# Designing a minibinder against a CopG domain protein

Our target is the ribbon-helix-helix protein CopG domain-containing protein from the TACK group.

Target sequence: MGKRGVFLRNIDEEVYREVKARAALLGITVSEAVNMALREWLRKPVVGVKGKRDYLKDLAERLASKYYEEGRKGFLVVVSEREYYLCSSIEECVVLLRRLYREKKIKRSIIREVKPKSVRFIEVGGGGIEVI

Starting binder: NPAVYAFRLLLRFMLEQYEEFELGGFTLTLDFGPDGITIDFEISDDEDEEEPTLNLGAENIEDPELREEIRRARREIFREFRERRRRNQ

Structure prediction before any mutation:
């Protein structure tokens, strides 16, 4: 009954391609395949699952976008919510991490190239779909 | 290839940390895609693994040739690492 077109960013291109291929094999639309997947996801119990959000990855993506908008380039090194650095090369990242690891015994870090996330469109419910 | 070079450099760095600090293991995830390069590594102190665990998200390396080069580099680096450790015992 209530169907609408929606705009989704950051859809995994490979996953989308596989969804299209499987939908064609099954003789259904991409919209129908997506709805099936969403319903299945909703059916799954949330048992034994602790926080699913990866806050460090989310932070790295937000910071990379911010630096890109400021016209900066390079590789972002994120160690924690309050400790991150911008390097000009992967080699600089390794030198930095070697020092941080030795001095601070960090447990996790993310190196993220400063680039914007790609935008993908998925229609749910019957309009046109455009991928950028 | 810059991506393979970066991977080799970072993997060797991680194995150096694993050996120097006697870590239980680590996970290195590599994503080369249209959104750029993301490299995520995490040290696991509470795991019972005998060897470092390398996680490669096959979905995150779109180029099959690059994916194979990364897998080959992994095998070469781990072989060197194991041989060095055995010799130094």

Every structure and binding outcome here is a computed prediction, with nothing measured in the lab.

## Trial 1

We begin with Y5R, I43L and E47P. In the binder's first helix, Y5 hydrogen-bonds to target E91. On its second strand, I43 rests against target Y101 and K107, pairing backbones with the latter. Loop residue E47 has no steady target contact.

Under these substitutions, the predicted interface becomes neither stronger nor weaker, so the starting design remains our incumbent, the best so far. R5 forms a salt bridge with E91, and L43 keeps isoleucine's contacts, suggesting that each adequately replaces its predecessor.

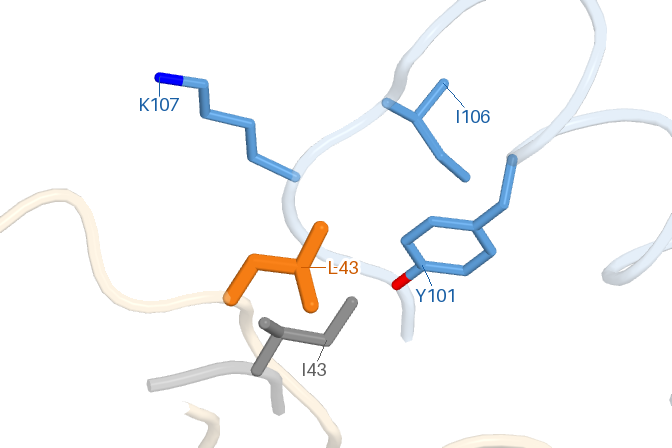
I43L, with the old side chain gray, the new one orange, and target Y101, I106 and K107 blue. In every panel, a dashed line is a polar contact in that particular model; only those that persist from model to model count as bonds in the text.

## Trial 2

Next come A6I, L9P and G36N. The binder's A6 touches target I90, while L9 touches I90, E91 and V94. Its loop residue G36 only grazes target R112, E113 and K115.

After these substitutions, the binder is expected to bind far more loosely. It cannot be placed with confidence, so we have no new contacts to read. Proline probably disrupts the helix, though we cannot separate the three changes.

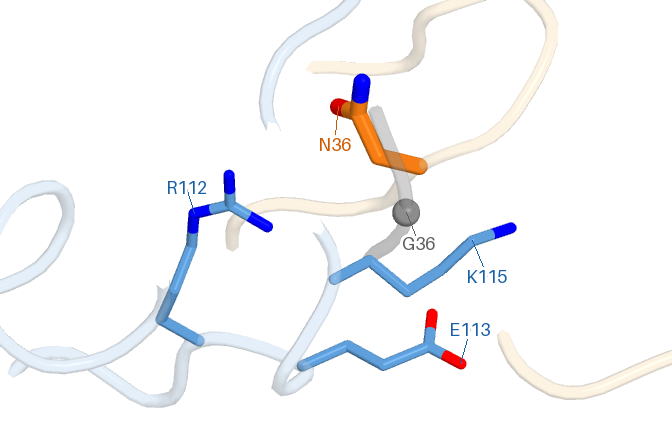
G36N, laid onto the incumbent's pose, beside target R112, E113 and K115.

## Trial 3

Now take L9I alone, replacing the leucine that spans target I90, E91 and V94.

Following L9I, the modelled complex is about equally stable, and the incumbent stays. I9 reaches only I90, and binder L10 loses target V94. Apparently this patch tolerates some loss of packing.

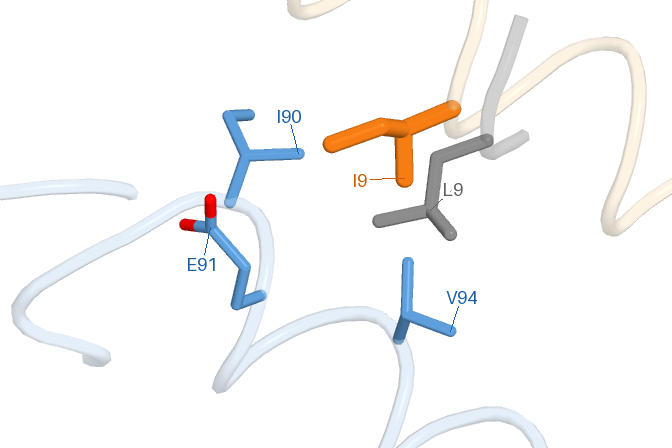
L9I beside target I90, E91 and V94.

## Trial 4

Here we combine A6I, I37P and T38I. Binder A6 touches target I90, loop residue I37 hydrogen-bonds through its backbone to target E113, and strand residue T38 lies against target R112.

The prediction for this trio: a worse binder. I6 and I38 keep their partners, but P37 loses the bonds to E113, and binder D35 loses its backbone bond to R112. Proline has no backbone NH to donate, making it the likeliest cause, although it is not tested alone.

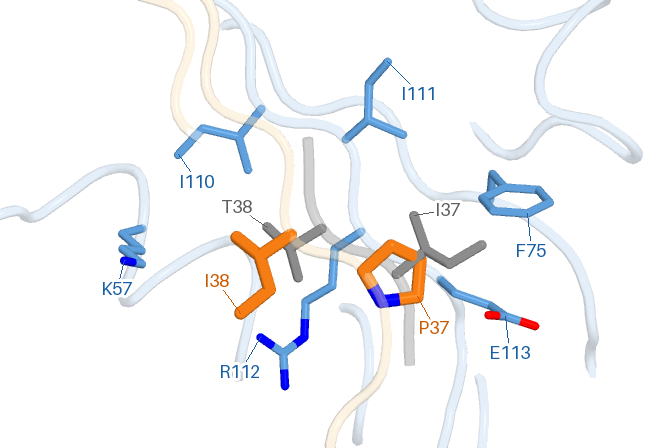
T38I and I37P, with target residues including I111, R112 and E113.

## Trial 5

Consider L9I, I43P and N55V. Binder L9 meets target I90, E91 and V94, and I43 meets Y101 and K107. N55, on the binder's third strand, has no lasting target contact.

When we compute binding, the combination hurts. I9 again touches only I90, while P43 loses Y101 and the backbone bond to K107. Since L9I alone makes little difference, suspicion falls on the proline.

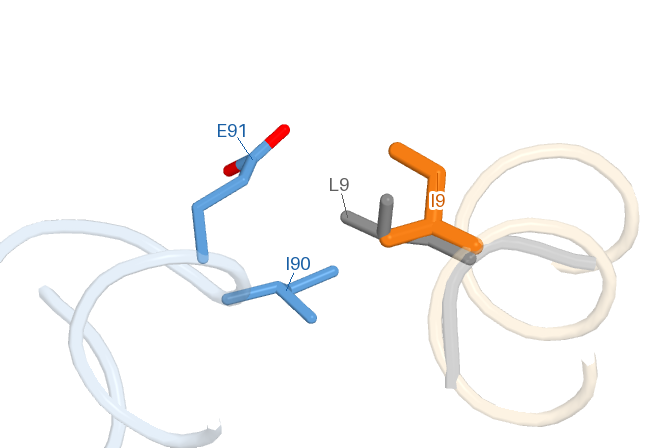
L9I near target I90 and E91, with the old binder laid onto the new pose.

## Trial 6

We turn to L10A, I39E and E59D. The binder's helical L10 touches target V94 and I111, its strand residue I39 pairs backbones with I111, and its loop residue E59 has no steady partner.

Under these substitutions, the predicted interface weakens. A10 loses leucine's contacts, E39 keeps the backbone bond, and binder F41 now touches I111. Either trimming a hydrophobic side chain or placing a charge near I111 could be responsible.

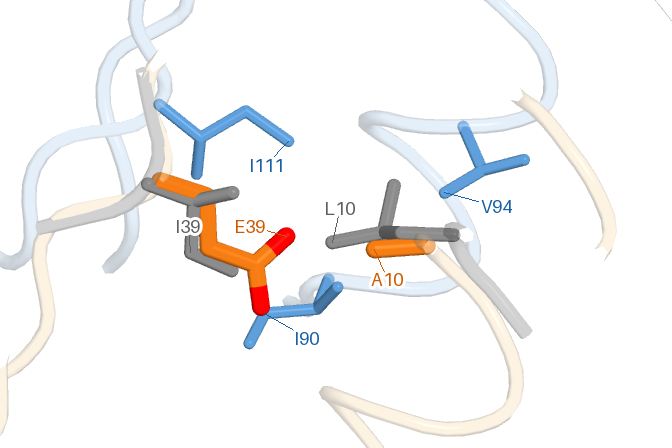
I39E and L10A beside target I90, V94 and I111.

## Trial 7

Y5H replaces the tyrosine that leans on target E91 and hydrogen-bonds to it.

After Y5H, we expect the binder to bind as before, so the incumbent stands. Histidine keeps the hydrogen bond without the packing, which suggests that tyrosine's larger ring adds little.

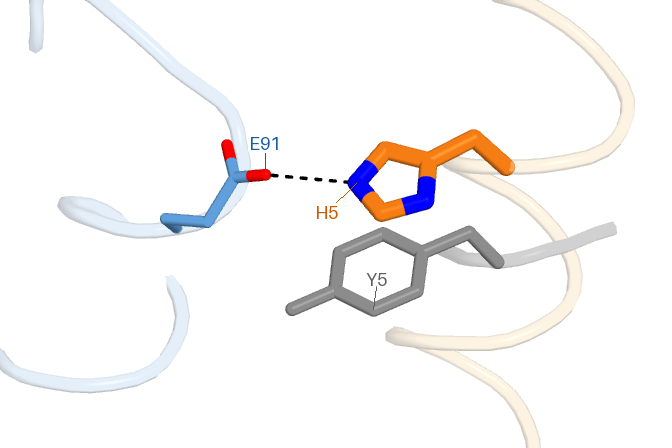
Y5H beside target E91.

## Trial 8

I39F changes the strand residue whose backbone pairs with target I111.

Following I39F, the modelled complex is more stable, and this design becomes the incumbent. F39 keeps the backbone bond, while binder L10 loses target V94. The contacts do not explain the gain, though a larger hydrophobic side chain may fill the space beside I111 better.

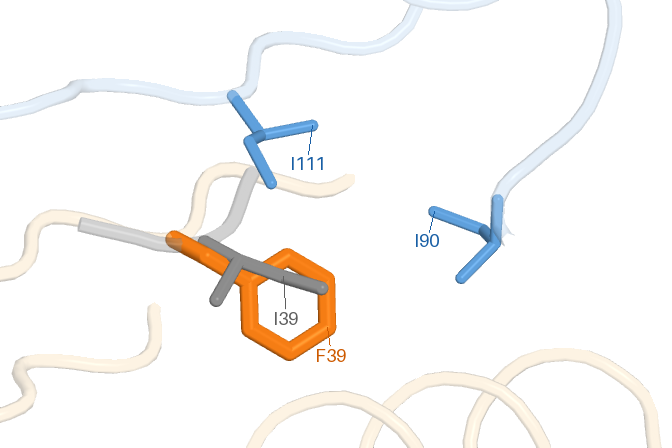
I39F beside target I90 and I111.

## Trial 9

D45N alters a binder loop residue that forms a salt bridge with target K107.

The prediction for D45N: essentially no change in binding, and we keep the incumbent. Neutral N45 has no steady target contact. Perhaps the bridge is worth little because water competes for both charges.

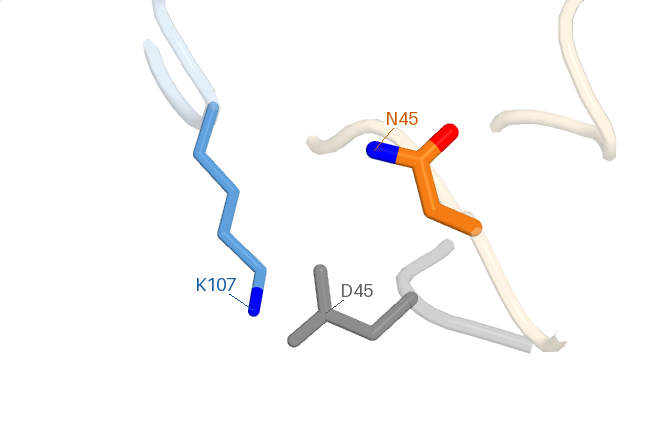
D45N beside target K107.

## Trial 10

Now we try Y5R, A6Q and E22G. Binder Y5 hydrogen-bonds to target E91, A6 touches target I90, and loop residue E22 has no regular target contact.

In the computed result, these neither help nor hurt, and none is kept. R5 again bridges to E91, and Q6 still touches I90. Both positions seem to accommodate longer polar side chains.

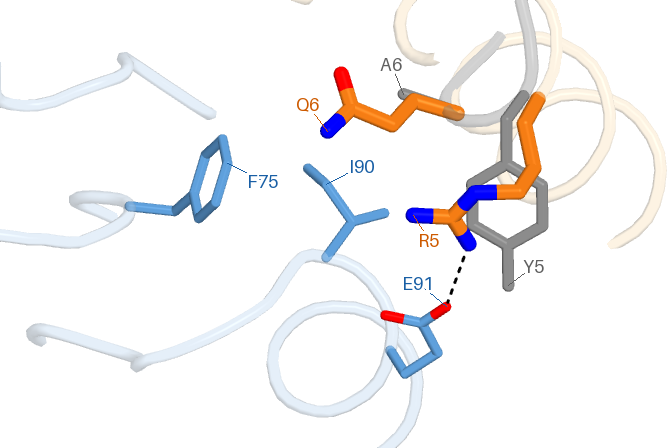
A6Q and Y5R near target F75, I90 and E91, with the old binder laid onto the new pose.

## Trial 11

Our next set is A6Q, F26I and I43L. Binder A6 touches target I90, and I43 lies against target K107, sharing a backbone bond. F26, on the binder's first strand, has no steady target contact.

Under this set, the predicted interface becomes weaker. Yet Q6 adds target F75, and L43 adds target Y101, so the contacts offer no explanation. F26I might disturb the binder's own fold.

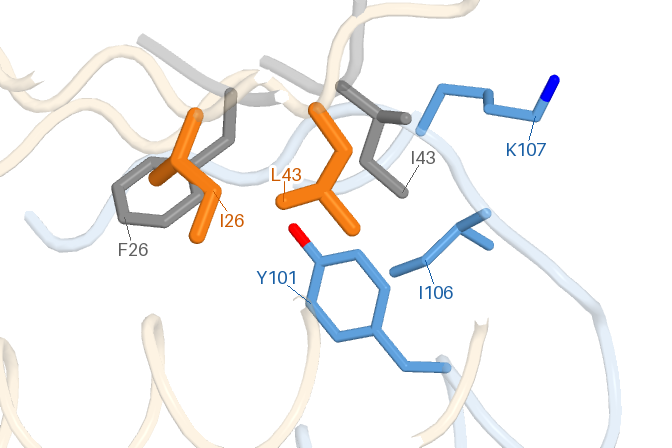
I43L and F26I, with target Y101, I106 and K107.

## Trial 12

F13W enlarges the helix residue that lies across target V94, L97, R98 and Y101.

After F13W, the binder is expected to bind about as before, and F13 stays. W13 keeps all but V94, and the pose shifts. Binder F41 gains target L97, while Y5, L9 and L10 each lose a contact. The bigger ring seems to fit through rearrangement, without net benefit.

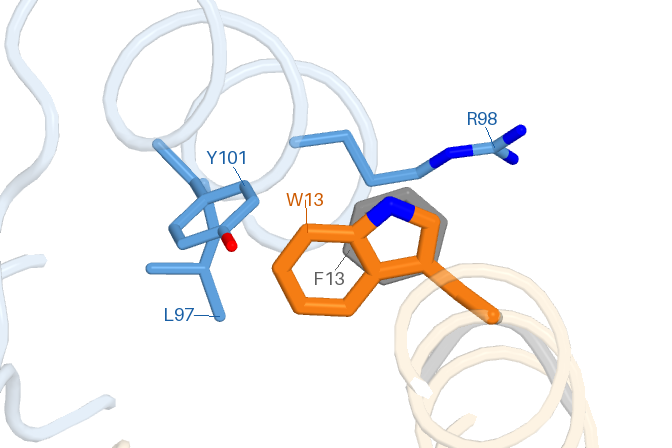
F13W near target L97, R98 and Y101, with the old binder laid onto the new pose.

## Trial 13

Here is I43P by itself, replacing the isoleucine that touches target K107 and pairs with its backbone.

Following I43P, the modelled complex is less stable. P43 still touches K107, but the backbone bond disappears, as does binder D45's salt bridge. Since D45N shows that bridge to be dispensable, broken strand pairing is the likelier cause.

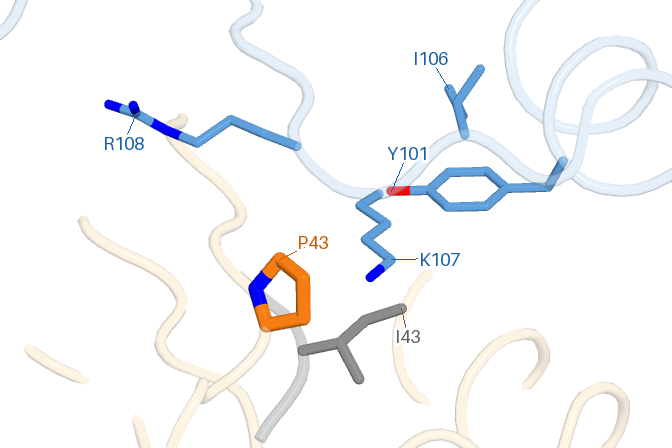
I43P beside target Y101, I106, K107 and R108.

## Trial 14

Now consider A6Q, L23G and I43L. Binder A6 touches target I90, I43 pairs with target K107, and loop residue L23 has no lasting target contact.

The prediction for these three: a better binder, and our new incumbent. Q6 keeps I90, and L43 adds target Y101. As the pose shifts, binder I37 gains I90, Y5 loses its hydrogen bond to target E91, and L10 leaves target I111.

Recall that A6Q and I43L fare worse alongside F26I. The accompanying substitution therefore seems to matter, but we cannot credit any one change.

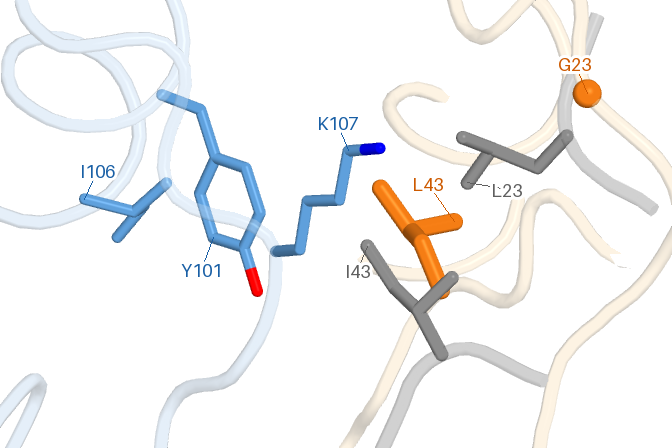
I43L and L23G, with target Y101, I106 and K107 and the old binder laid onto the new pose.

## Trial 15

F13S puts serine in place of the ring spanning target V94, L97, R98 and Y101.

When we compute binding, F13S hurts. S13 reaches only V94, and the pose shifts. Binder Y5 and L10 recover the contacts just lost, but I37 and F39 lose packing against target I90 and I111, respectively. Given that tryptophan is tolerated, this surface probably needs a large hydrophobic side chain.

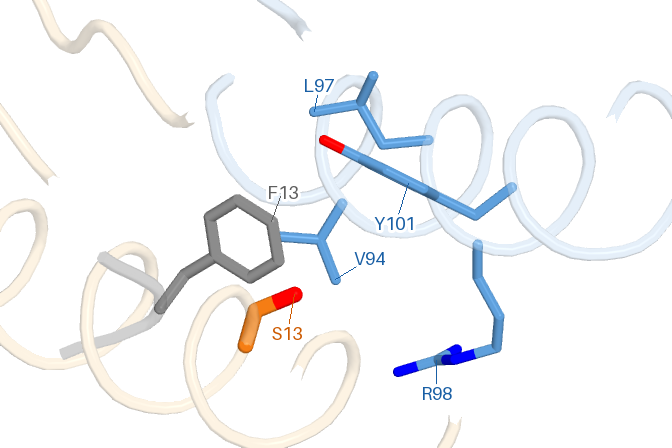
F13S beside target V94, L97, R98 and Y101.

## Trial 16

F39I restores the starting residue where phenylalanine now both touches target I111 and pairs with its backbone.

Under F39I, the predicted interface weakens. I39 keeps both interactions, but the pose shifts, with binder T38 gaining target R112 and I37 losing target I90. Phenylalanine thus beats isoleucine in two backgrounds, perhaps because its bulk seats the strand better.

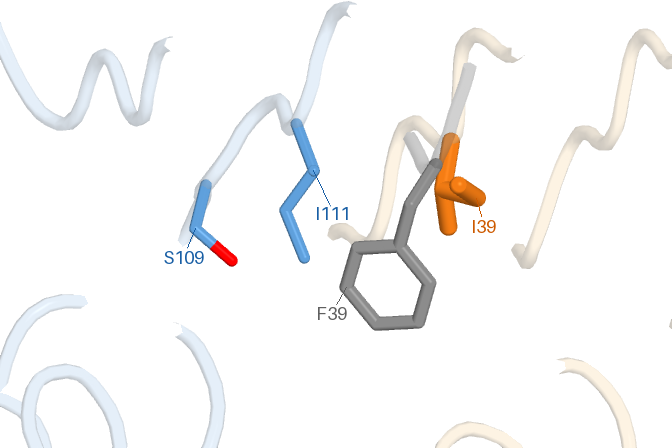
F39I beside target S109 and I111.

## What the predictions favor

Our best design comes from trial 14. It carries A6Q, L23G, I39F and I43L, and is predicted to bind far better than the start.

Final binder: NPAVYQFRLLLRFMLEQYEEFEGGGFTLTLDFGPDGITFDFELSDDEDEEEPTLNLGAENIEDPELREEIRRARREIFREFRERRRRNQ

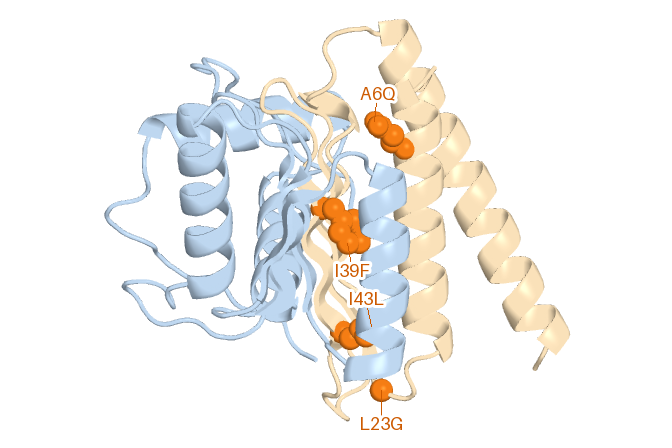
The final complex, with the target pale blue, the binder pale orange, and side chains that differ from the start as orange spheres.

So what does this target want? The predictions favor backbone pairing from binder positions 37, 39, 41 and 43 to target E113, I111, S109 and K107, respectively. Phenylalanine is preferred at 39, while leucine or isoleucine serves at 43.

They also favor a hydrophobic helix face against the target's I90 to Y101 stretch, with a large aromatic at binder position 13 and aliphatic side chains at 9 and probably 10. Positions 5 and 6 are more permissive, and the charge at 45 appears optional. Binder E16 bridges to target R98, and D40 and E42 to target R108, but their worth is untested.

Avoid proline in the contact helix or along the paired backbone, a small polar residue at 13 and, more tentatively, a negative charge at 39.